# Fitting a minibinder to the helical face of a WXG100 protein

The binder covers a long, mostly helical surface where leucines, methionines and aromatic rings run alongside charged side chains. This surface belongs to a WXG100 family type VII secretion target from a Chloroflexota bacterium.

Target sequence: MPEEFSVDPESLLRASARFSLESVELDAALARLRESLSALGDVCGDDEQGHTFGAAYKPNVAKLDKAMANLVEGLGGIGDAFDVMATNYLGGDSASQVRSR

The binder has 69 residues and forms two helices joined by a loop.

Starting sequence: NSLEEVEEEAEEILERARDRFEERKEETLDDLEGYPDDFKEFVEERLDDVREEKIDSFEEAYEELVDPN

Co-folded model of the target and the binder:
């Protein structure tokens, strides 16, 4: 095509890749954190002090883990949304051509 | 020590997630410069929704871990 528009679907694809990458990188960091949290819980002794620590600590770790998972999913969802928008933008031109224009 | 190190790791991840999210949001809106203003506003609102729902919830959960009351 002879003319370049200022609106470029590639910018949507870049945004998709940007947030998808953030999701993957965060998930990897959180996996390491989950291992550290689990190891700390594992060193809780069976004596009264270790049991008391574990009982207070573990529910808060579980809440944090859920929030971390929700964030990873949210970032990935942003990436997916940008990908859909880019596809719809490009496909909108194709959908217009499905019939005699 | 071990507990404190884990809490510091979580705090670092939280700060990085917040900083990176804002940086990626700015990069995205800059990349959309040529798009209509109402589309850019829609994108910004969606990104702010994720920040409020996901990152702020992560922060709240982190704060409960370090100060369970």
């Amino acid at each position: 095509m002879p003319e370049e528009f200022s609106v470029d679907p590639e910018s949507l694809l870049r945004a998709s890749a940007r947030f998808s990458l953030e999701s993957v990188e965060l998930d990897a960091a959180l996996a390491r954190l989950r291992e550290s949290l689990s190891a700390l819980g594992d060193v809780c002794g069976d004596d009264e002090q270790g049991h008391t620590f574990g009982a207070a600590y573990k529910p808060n770790v579980a809440k944090l883990d859920k929030a971390m998972a929700n964030l990873v999913e949210g970032l990935g969802g942003i990436g997916d949304a940008f990908d859909v928008m880019a596809t719809n933008y490009l496909g909108g031109d194709s959908a217009s051509q499905v019939r005699s224009r | 020590n071990s507990l404190e190190e884990v809490e510091e790791e979580a705090e670092e991840i939280l700060e990085r997630a917040r900083d990176r999210f804002e940086e990626r949001k700015e990069e995205t809106l800059d990349d959309l410069e040529g798009y209509p203003d109402d589309f850019k506003e829609f994108v910004e609102e969606r990104l702010d929704d994720v920040r409020e729902e996901k990152i702020d919830s992560f922060e709240e959960a982190y704060e409960e871990l370090v100060d369970p009351n």

All structures here are computed, and every verdict on binding comes from a prediction about the interface, not from a measurement. Each mutant is compared with the baseline, the best design so far, and its changes carry forward only if it becomes the new baseline. Residues belong to the binder unless marked as the target's.

## The middle of the interface and its ends

Mutant 1. How does predicted binding shift, if at all, with F21L/D31E?

Prediction: It shifts downward. F21, in the first helix, rests against target F19, L75 and I78, whereas leucine reaches only target F19. Farther along that helix, E31 keeps the aspartate's salt bridges to target R14 and R18. Reduced hydrophobic packing is the likelier cause, although neither change is tested alone.

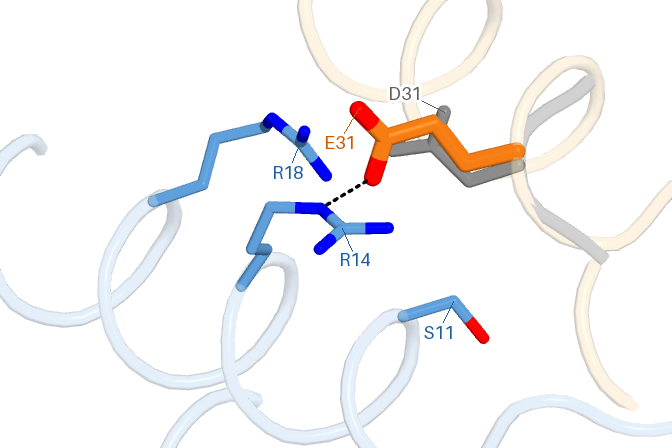
D31E beside target S11, R14 and R18, with the old side chain in gray, the new one in orange and target residues in blue. Throughout, dashed lines are the polar contacts of just the one model drawn; the text goes by what most predictions agree on, which may be fewer bonds.

Mutant 2. Should L3I/F39L be considered a predicted downgrade from the baseline?

Prediction: Yes, a downgrade. Early in the first helix, I3 keeps target L40 and F53 but loses target Y57. In the second helix, F39 lies against target L12 and M85, while leucine only grazes the methionine. Both replacements remain hydrophobic, which suggests that shape and reach matter too.

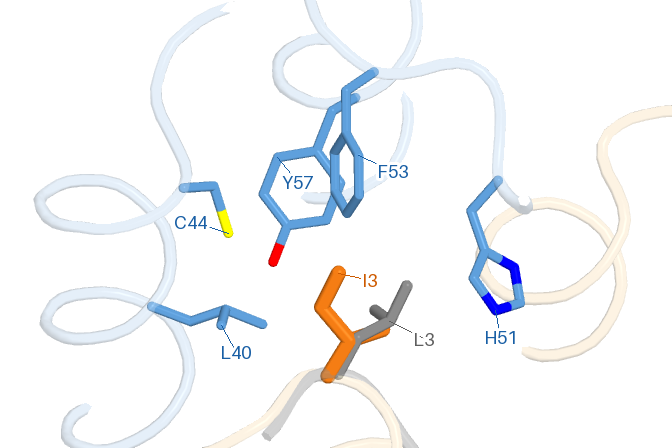
L3I with target L40, C44, H51, F53 and Y57.

Mutant 3. Is the modelled interaction likely to be reinforced by G34D/Y35S?

Prediction: No, it is likely left as is. Loop position 34 hardly meets the target in either form. Serine gives up the packing of Y35 against target V7 and L12, along with its hydrogen bond to the backbone of target D8. F39 picks up target V7, which may compensate.

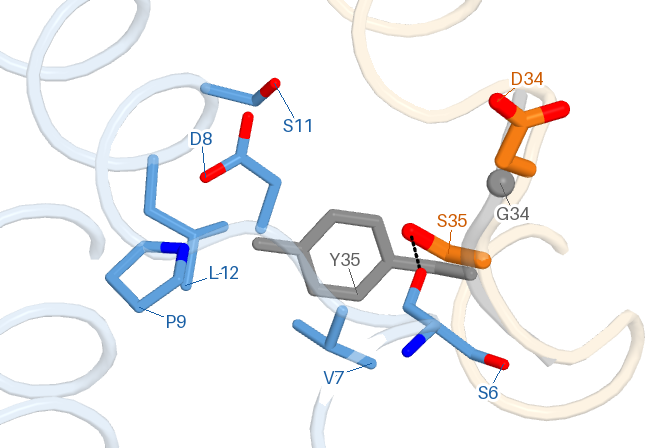
G34D and Y35S with target S6, V7, D8, P9, S11 and L12.

## Charged side chains along the helices

Mutant 4. In predicted binding, is R20N/G34L an improvement or a regression?

Prediction: Neither; it performs on par. In the first helix, N20 still touches target E22 but lacks the arginine's salt bridges to target E22 and E25. L34 merely brushes target S6. These bridges appear dispensable, perhaps because water serves their charges nearly as well.

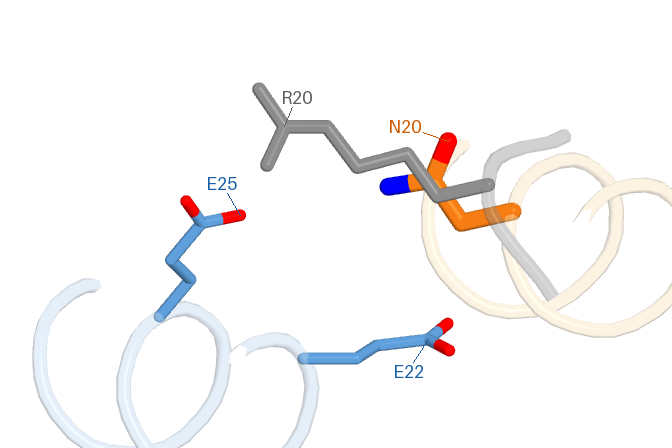
R20N with target E22 and E25.

Mutant 5. Is G34H/K54I predicted to strengthen or weaken binding?

Prediction: Neither; computed binding stays about the same. H34 remains at the fringe. In the second helix, K54 lies along target N70, L71 and G74, and isoleucine exchanges the first of these for target L75. I55 loses target L71 while F58 gains target L30, so packing seems simply to be redistributed.

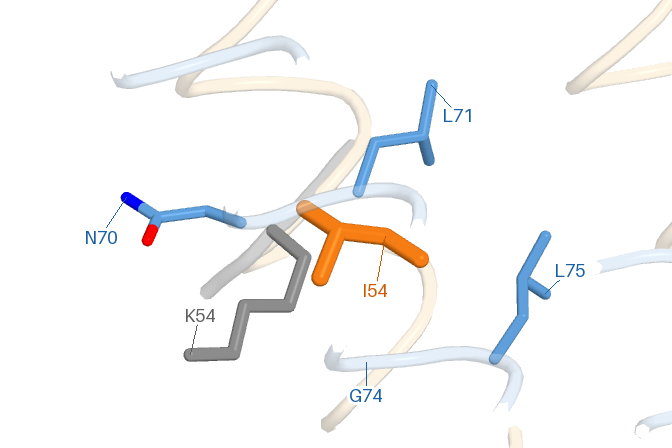
K54I with target N70, L71, G74 and L75.

Mutant 6. Does R24Q/D31N weaken the modelled interaction?

Prediction: Yes, it weakens it greatly. In the first helix, Q24 stays against target R18 and F19 but loses the salt bridge to target E22. N31 replaces the bridges to target R14 and R18 with a backbone hydrogen bond to target S11. E27 also loses its packing on target R18, and T28 its hydrogen bond there. Removing both charges plausibly unravels a connected polar network.

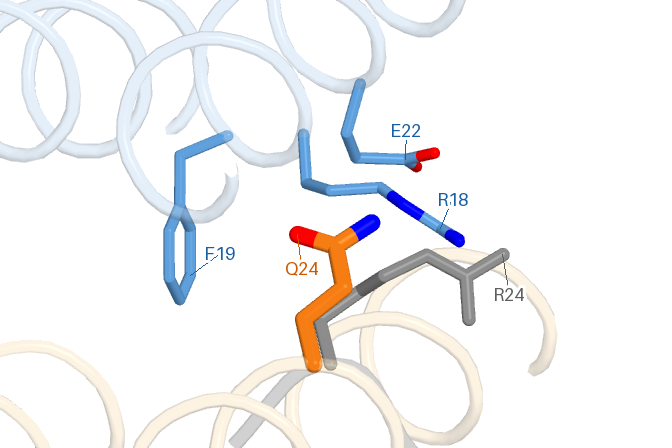
R24Q with target R18, F19 and E22.

## Around target L33 and L64

Mutant 7. Which way, if either, does predicted binding move with L3M/E9L?

Prediction: It moves upward, and this mutant becomes the baseline. In the first helix, L9 gives up the glutamate's hydrogen bond to target S36, keeps target L33 and adds packing against target R32. M3 holds target L40 and F53 without target Y57, and F58 gains target L33. A more hydrophobic setting for that target leucine may help, but the two changes share the credit.

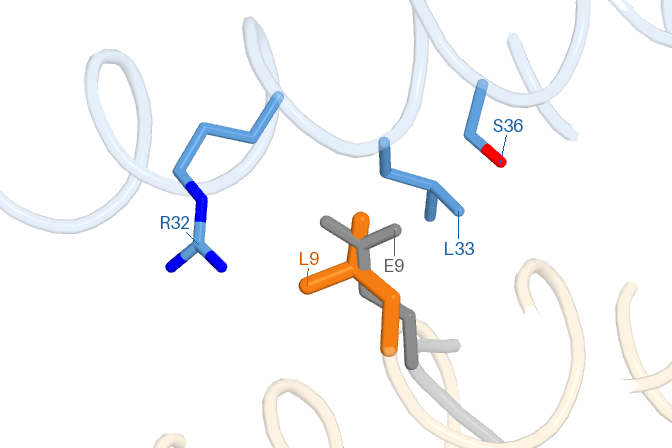
E9L with target R32, L33 and S36.

Mutant 8. Is M3L/A10W/L65Y expected to be a downgrade from the baseline?

Prediction: Yes, a large one. A10, in the first helix, sits against target L33, but tryptophan meets target L64 instead. Late in the second helix, Y65 keeps target Y57 and V61 while trading target N60 for target L37. L3, well packed in the starting design, now only skims target L40, suggesting that the added bulk disturbs this end of the interface.

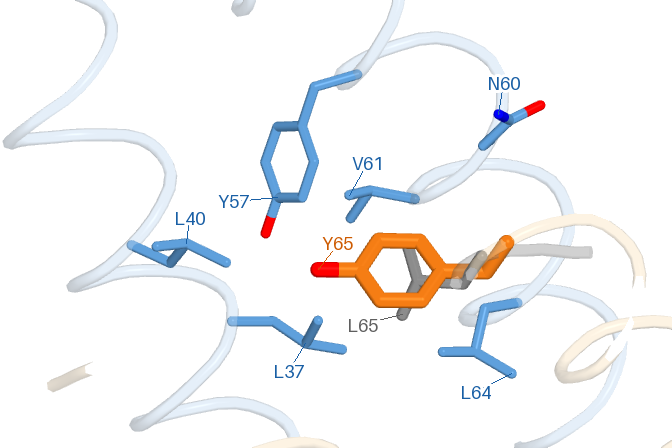
L65Y with target L37, L40, Y57, N60, V61 and L64.

Mutant 9. Is F58M/P68A likely to reinforce the computed interaction?

Prediction: Yes, it is likely reinforced, and both changes enter the baseline. In the second helix, M58 keeps target M68 and L71, releases target L33 and L64, and adds target A67. Near the chain's end, A68 makes only glancing contact, as the proline does. I13 and L14 now reach target M68, and Y62 reaches target L64. Despite losses elsewhere, flexible methionine or the removal of proline may let the helices settle better.

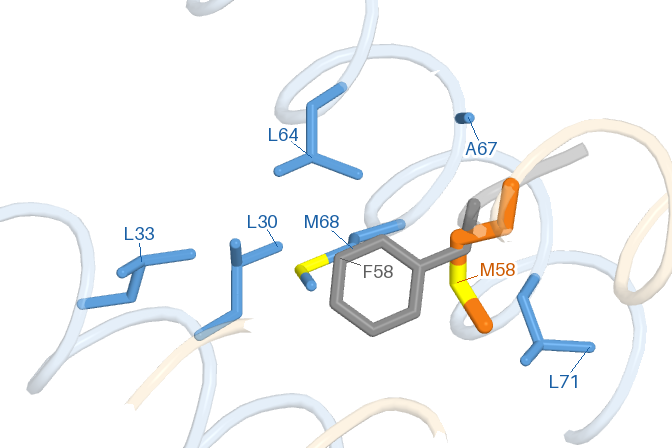
F58M with target L30, L33, L64, A67, M68 and L71.

## The first helix and its flanking loops

Mutant 10. Is N1P/R24S/Y35W a predicted improvement or regression relative to the baseline?

Prediction: An improvement, and all three changes are kept. P1 meets target A39 and L40, where asparagine has no stable contact. W35 retains the tyrosine's contacts, adding packing against target Y89 and a hydrogen bond to target S11. S24 swaps the salt bridge to target E22 for a hydrogen bond and removes a positive charge close to target R18, to which T28 again hydrogen-bonds. Broader packing and less repulsion may both contribute.

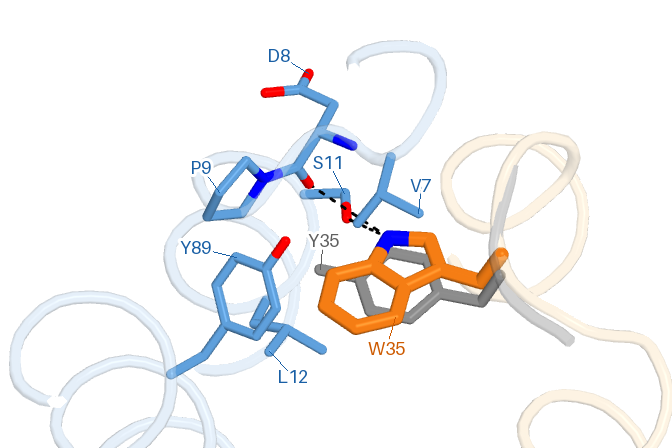
Y35W with target V7, D8, P9, S11, L12 and Y89.

Mutant 11. What shift in binding, if any, is expected from L9P/S24N/D31E?

Prediction: A downward shift. P9 loses the leucine's contact with target L33, and N24 lacks the serine's hydrogen bond to target E22. E31 preserves both salt bridges. Proline tends to distort a helix, which might explain why I13 and L14 also leave target M68.

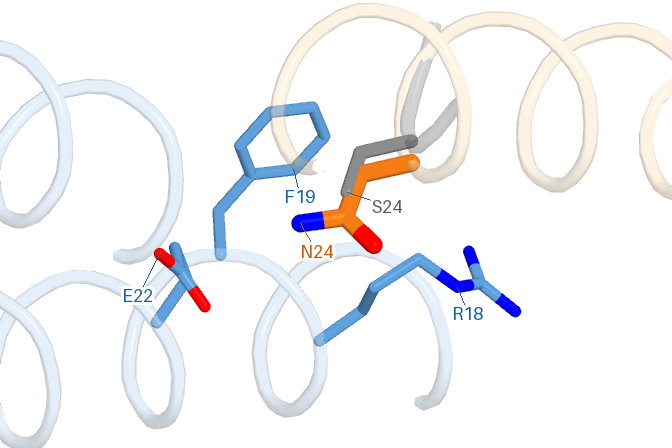
S24N with target R18, F19 and E22.

Mutant 12. Does I13L/R20L/L65M count as a downgrade in modelled binding?

Prediction: Yes, a severe downgrade. In the first helix, L13 keeps target M68 but exchanges target A29 and L33 for target L26. L20 loses the salt bridge to target E25. M65 trades target N60 for target L64, which Y62 no longer touches. Since mutant 4 tolerates losing the bridges at position 20, altered packing or a hydrophobic group beside target E22 seems the better explanation.

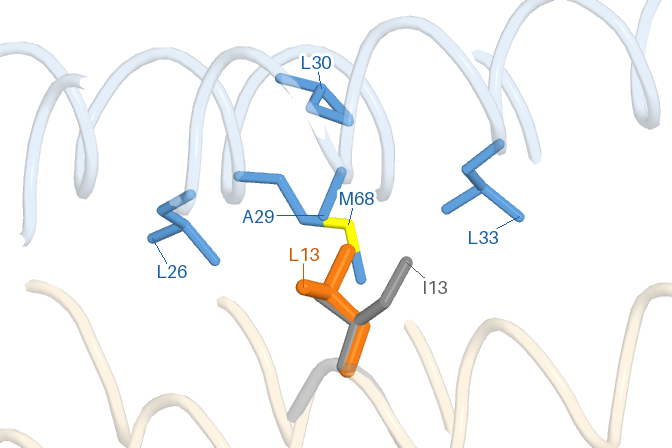
I13L with target L26, A29, L30, L33 and M68.

## The second helix beside target L71

Mutant 13. Is the predicted interaction likely to be reinforced by K54Y/I55V?

Prediction: No, it is likely undermined. Y54 keeps target L71 and G74 and adds target N70, while the smaller V55 still touches target L71. The losses lie elsewhere: L14, M58 and A61 part from target M68, A67 and K63, respectively. Contacts at the changed positions do not explain the decline.

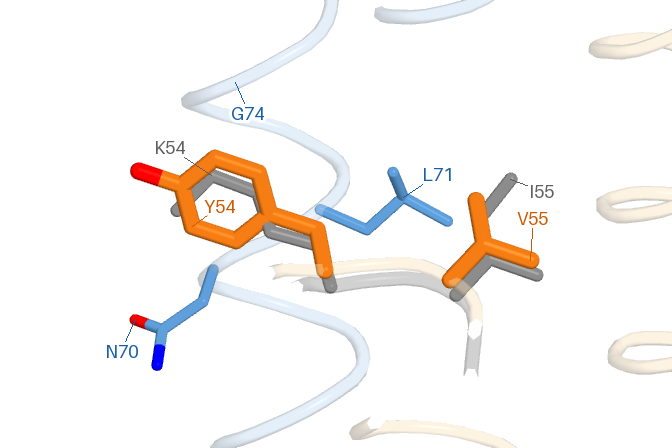
K54Y and I55V with target N70, L71 and G74.

Mutant 14. For computed binding, is R46F/K54Y an improvement or a regression?

Prediction: Neither; it is level with the baseline. In the second helix, F46 reaches target I78, where arginine has no lasting contact, and Y54 again adds target N70. These gains may be offset as M3 loses target Y57 and I13 loses target L33 and M68.

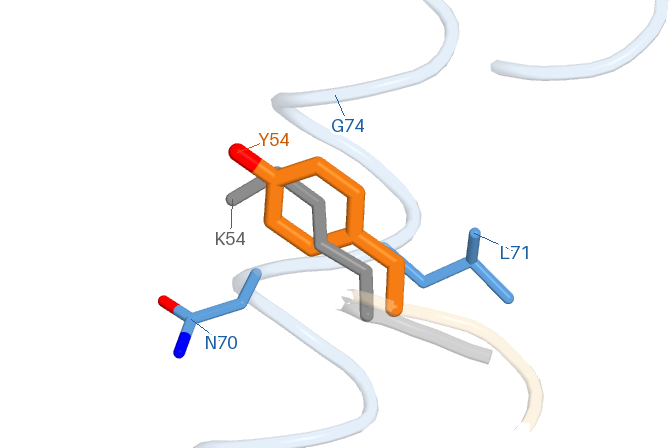
K54Y with target N70, L71 and G74.

Mutant 15. Is R16K/K54Y expected to strengthen or weaken binding?

Prediction: Neither; expected binding is about unchanged. Position 16, in the first helix, has no steady partner on the target with either residue. Y54 adds target N70 as before, while M3 and I13 shed some packing. Two level results with K54Y suggest that I55V, alone or paired with it, is the liability in mutant 13.

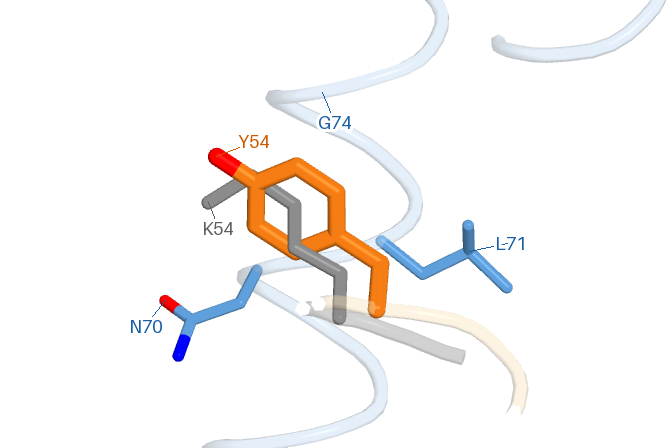
K54Y alongside target N70, L71 and G74.

## Near target F19 and E22

Mutant 16. Does L9K/R20F/A61L weaken the predicted interaction?

Prediction: Yes, by a large margin. K9 keeps target L33 and adds a hydrogen bond to target S36. F20 lays a nonpolar ring against target E22 and loses the bridge to target E25. In the second helix, L61 keeps target K63 but loses target L64, and the salt bridge from E64 to target K63 disappears. Crowding at 61 and a chemical mismatch at 20 are both plausible causes.

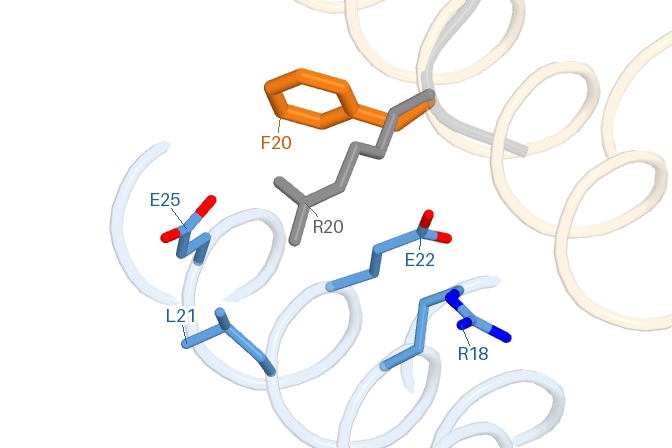
R20F with target R18, L21, E22 and E25.

Mutant 17. How, if at all, does F21M/D31Q shift modelled binding?

Prediction: It shifts far downward. M21 retains the ring's contacts with target F19 and L75, but Q31 offers only a hydrogen bond to target R18 in place of the bridges to target R14 and R18. M3 and I13 also lose packing. As in mutant 6, a large decline accompanies a neutral residue at 31, which points to the charge without isolating it.

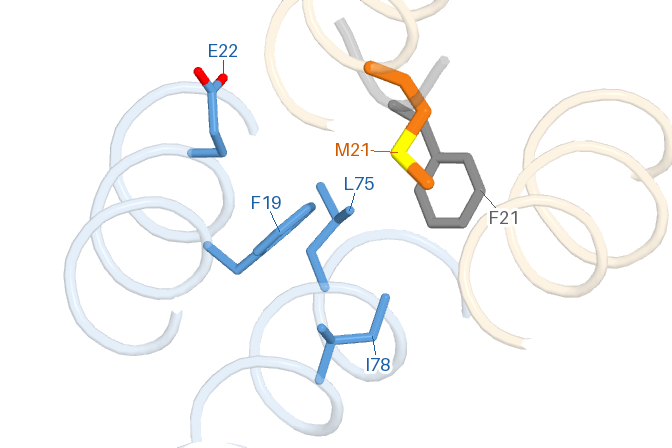
F21M with target F19, E22, L75 and I78.

## The whole interface

The best design is mutant 10, which carries N1P/L3M/E9L/R24S/Y35W/F58M/P68A relative to the start. It is predicted to bind far better than the starting design, and its interface is modelled with confidence.

Final sequence: PSMEEVEELAEEILERARDRFEESKEETLDDLEGWPDDFKEFVEERLDDVREEKIDSMEEAYEELVDAN

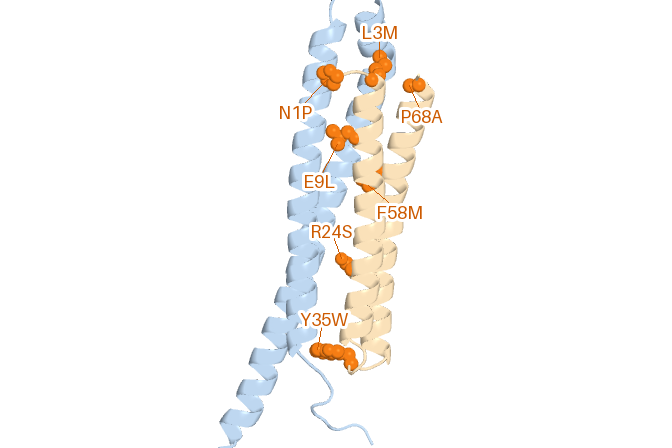
The final complex, with the target in pale blue, the binder in pale orange and side chains that differ from the start as orange spheres.

The predictions favor a continuous hydrophobic face, though every mutant combines changes and so each preference is an inference. P1, M3, V6, L9, A10 and I13 cover the stretch from target A29 to L40. F21 meets target F19 and L75, while W35 and F39 share target L12. Along the second helix, V43, L47 and V50 cover target F82 and I78, I55 and M58 meet target L71, and L65 lies against target Y57.

Among polar positions, they favor a negative charge at 31, preferably aspartate, facing target R14 and R18, supported by E27, T28 and a small hydrogen-bonding residue at 24. Position 20 appears best kept polar, whereas 34 and 54 accept varied side chains. The changes to avoid, judging from the mutants predicted to bind less well, are neutralizing 31, adding bulk at 10 or 61, shrinking 21, 39 or 55, reshaping 13 or 65, making 20 hydrophobic, and placing proline within the first helix.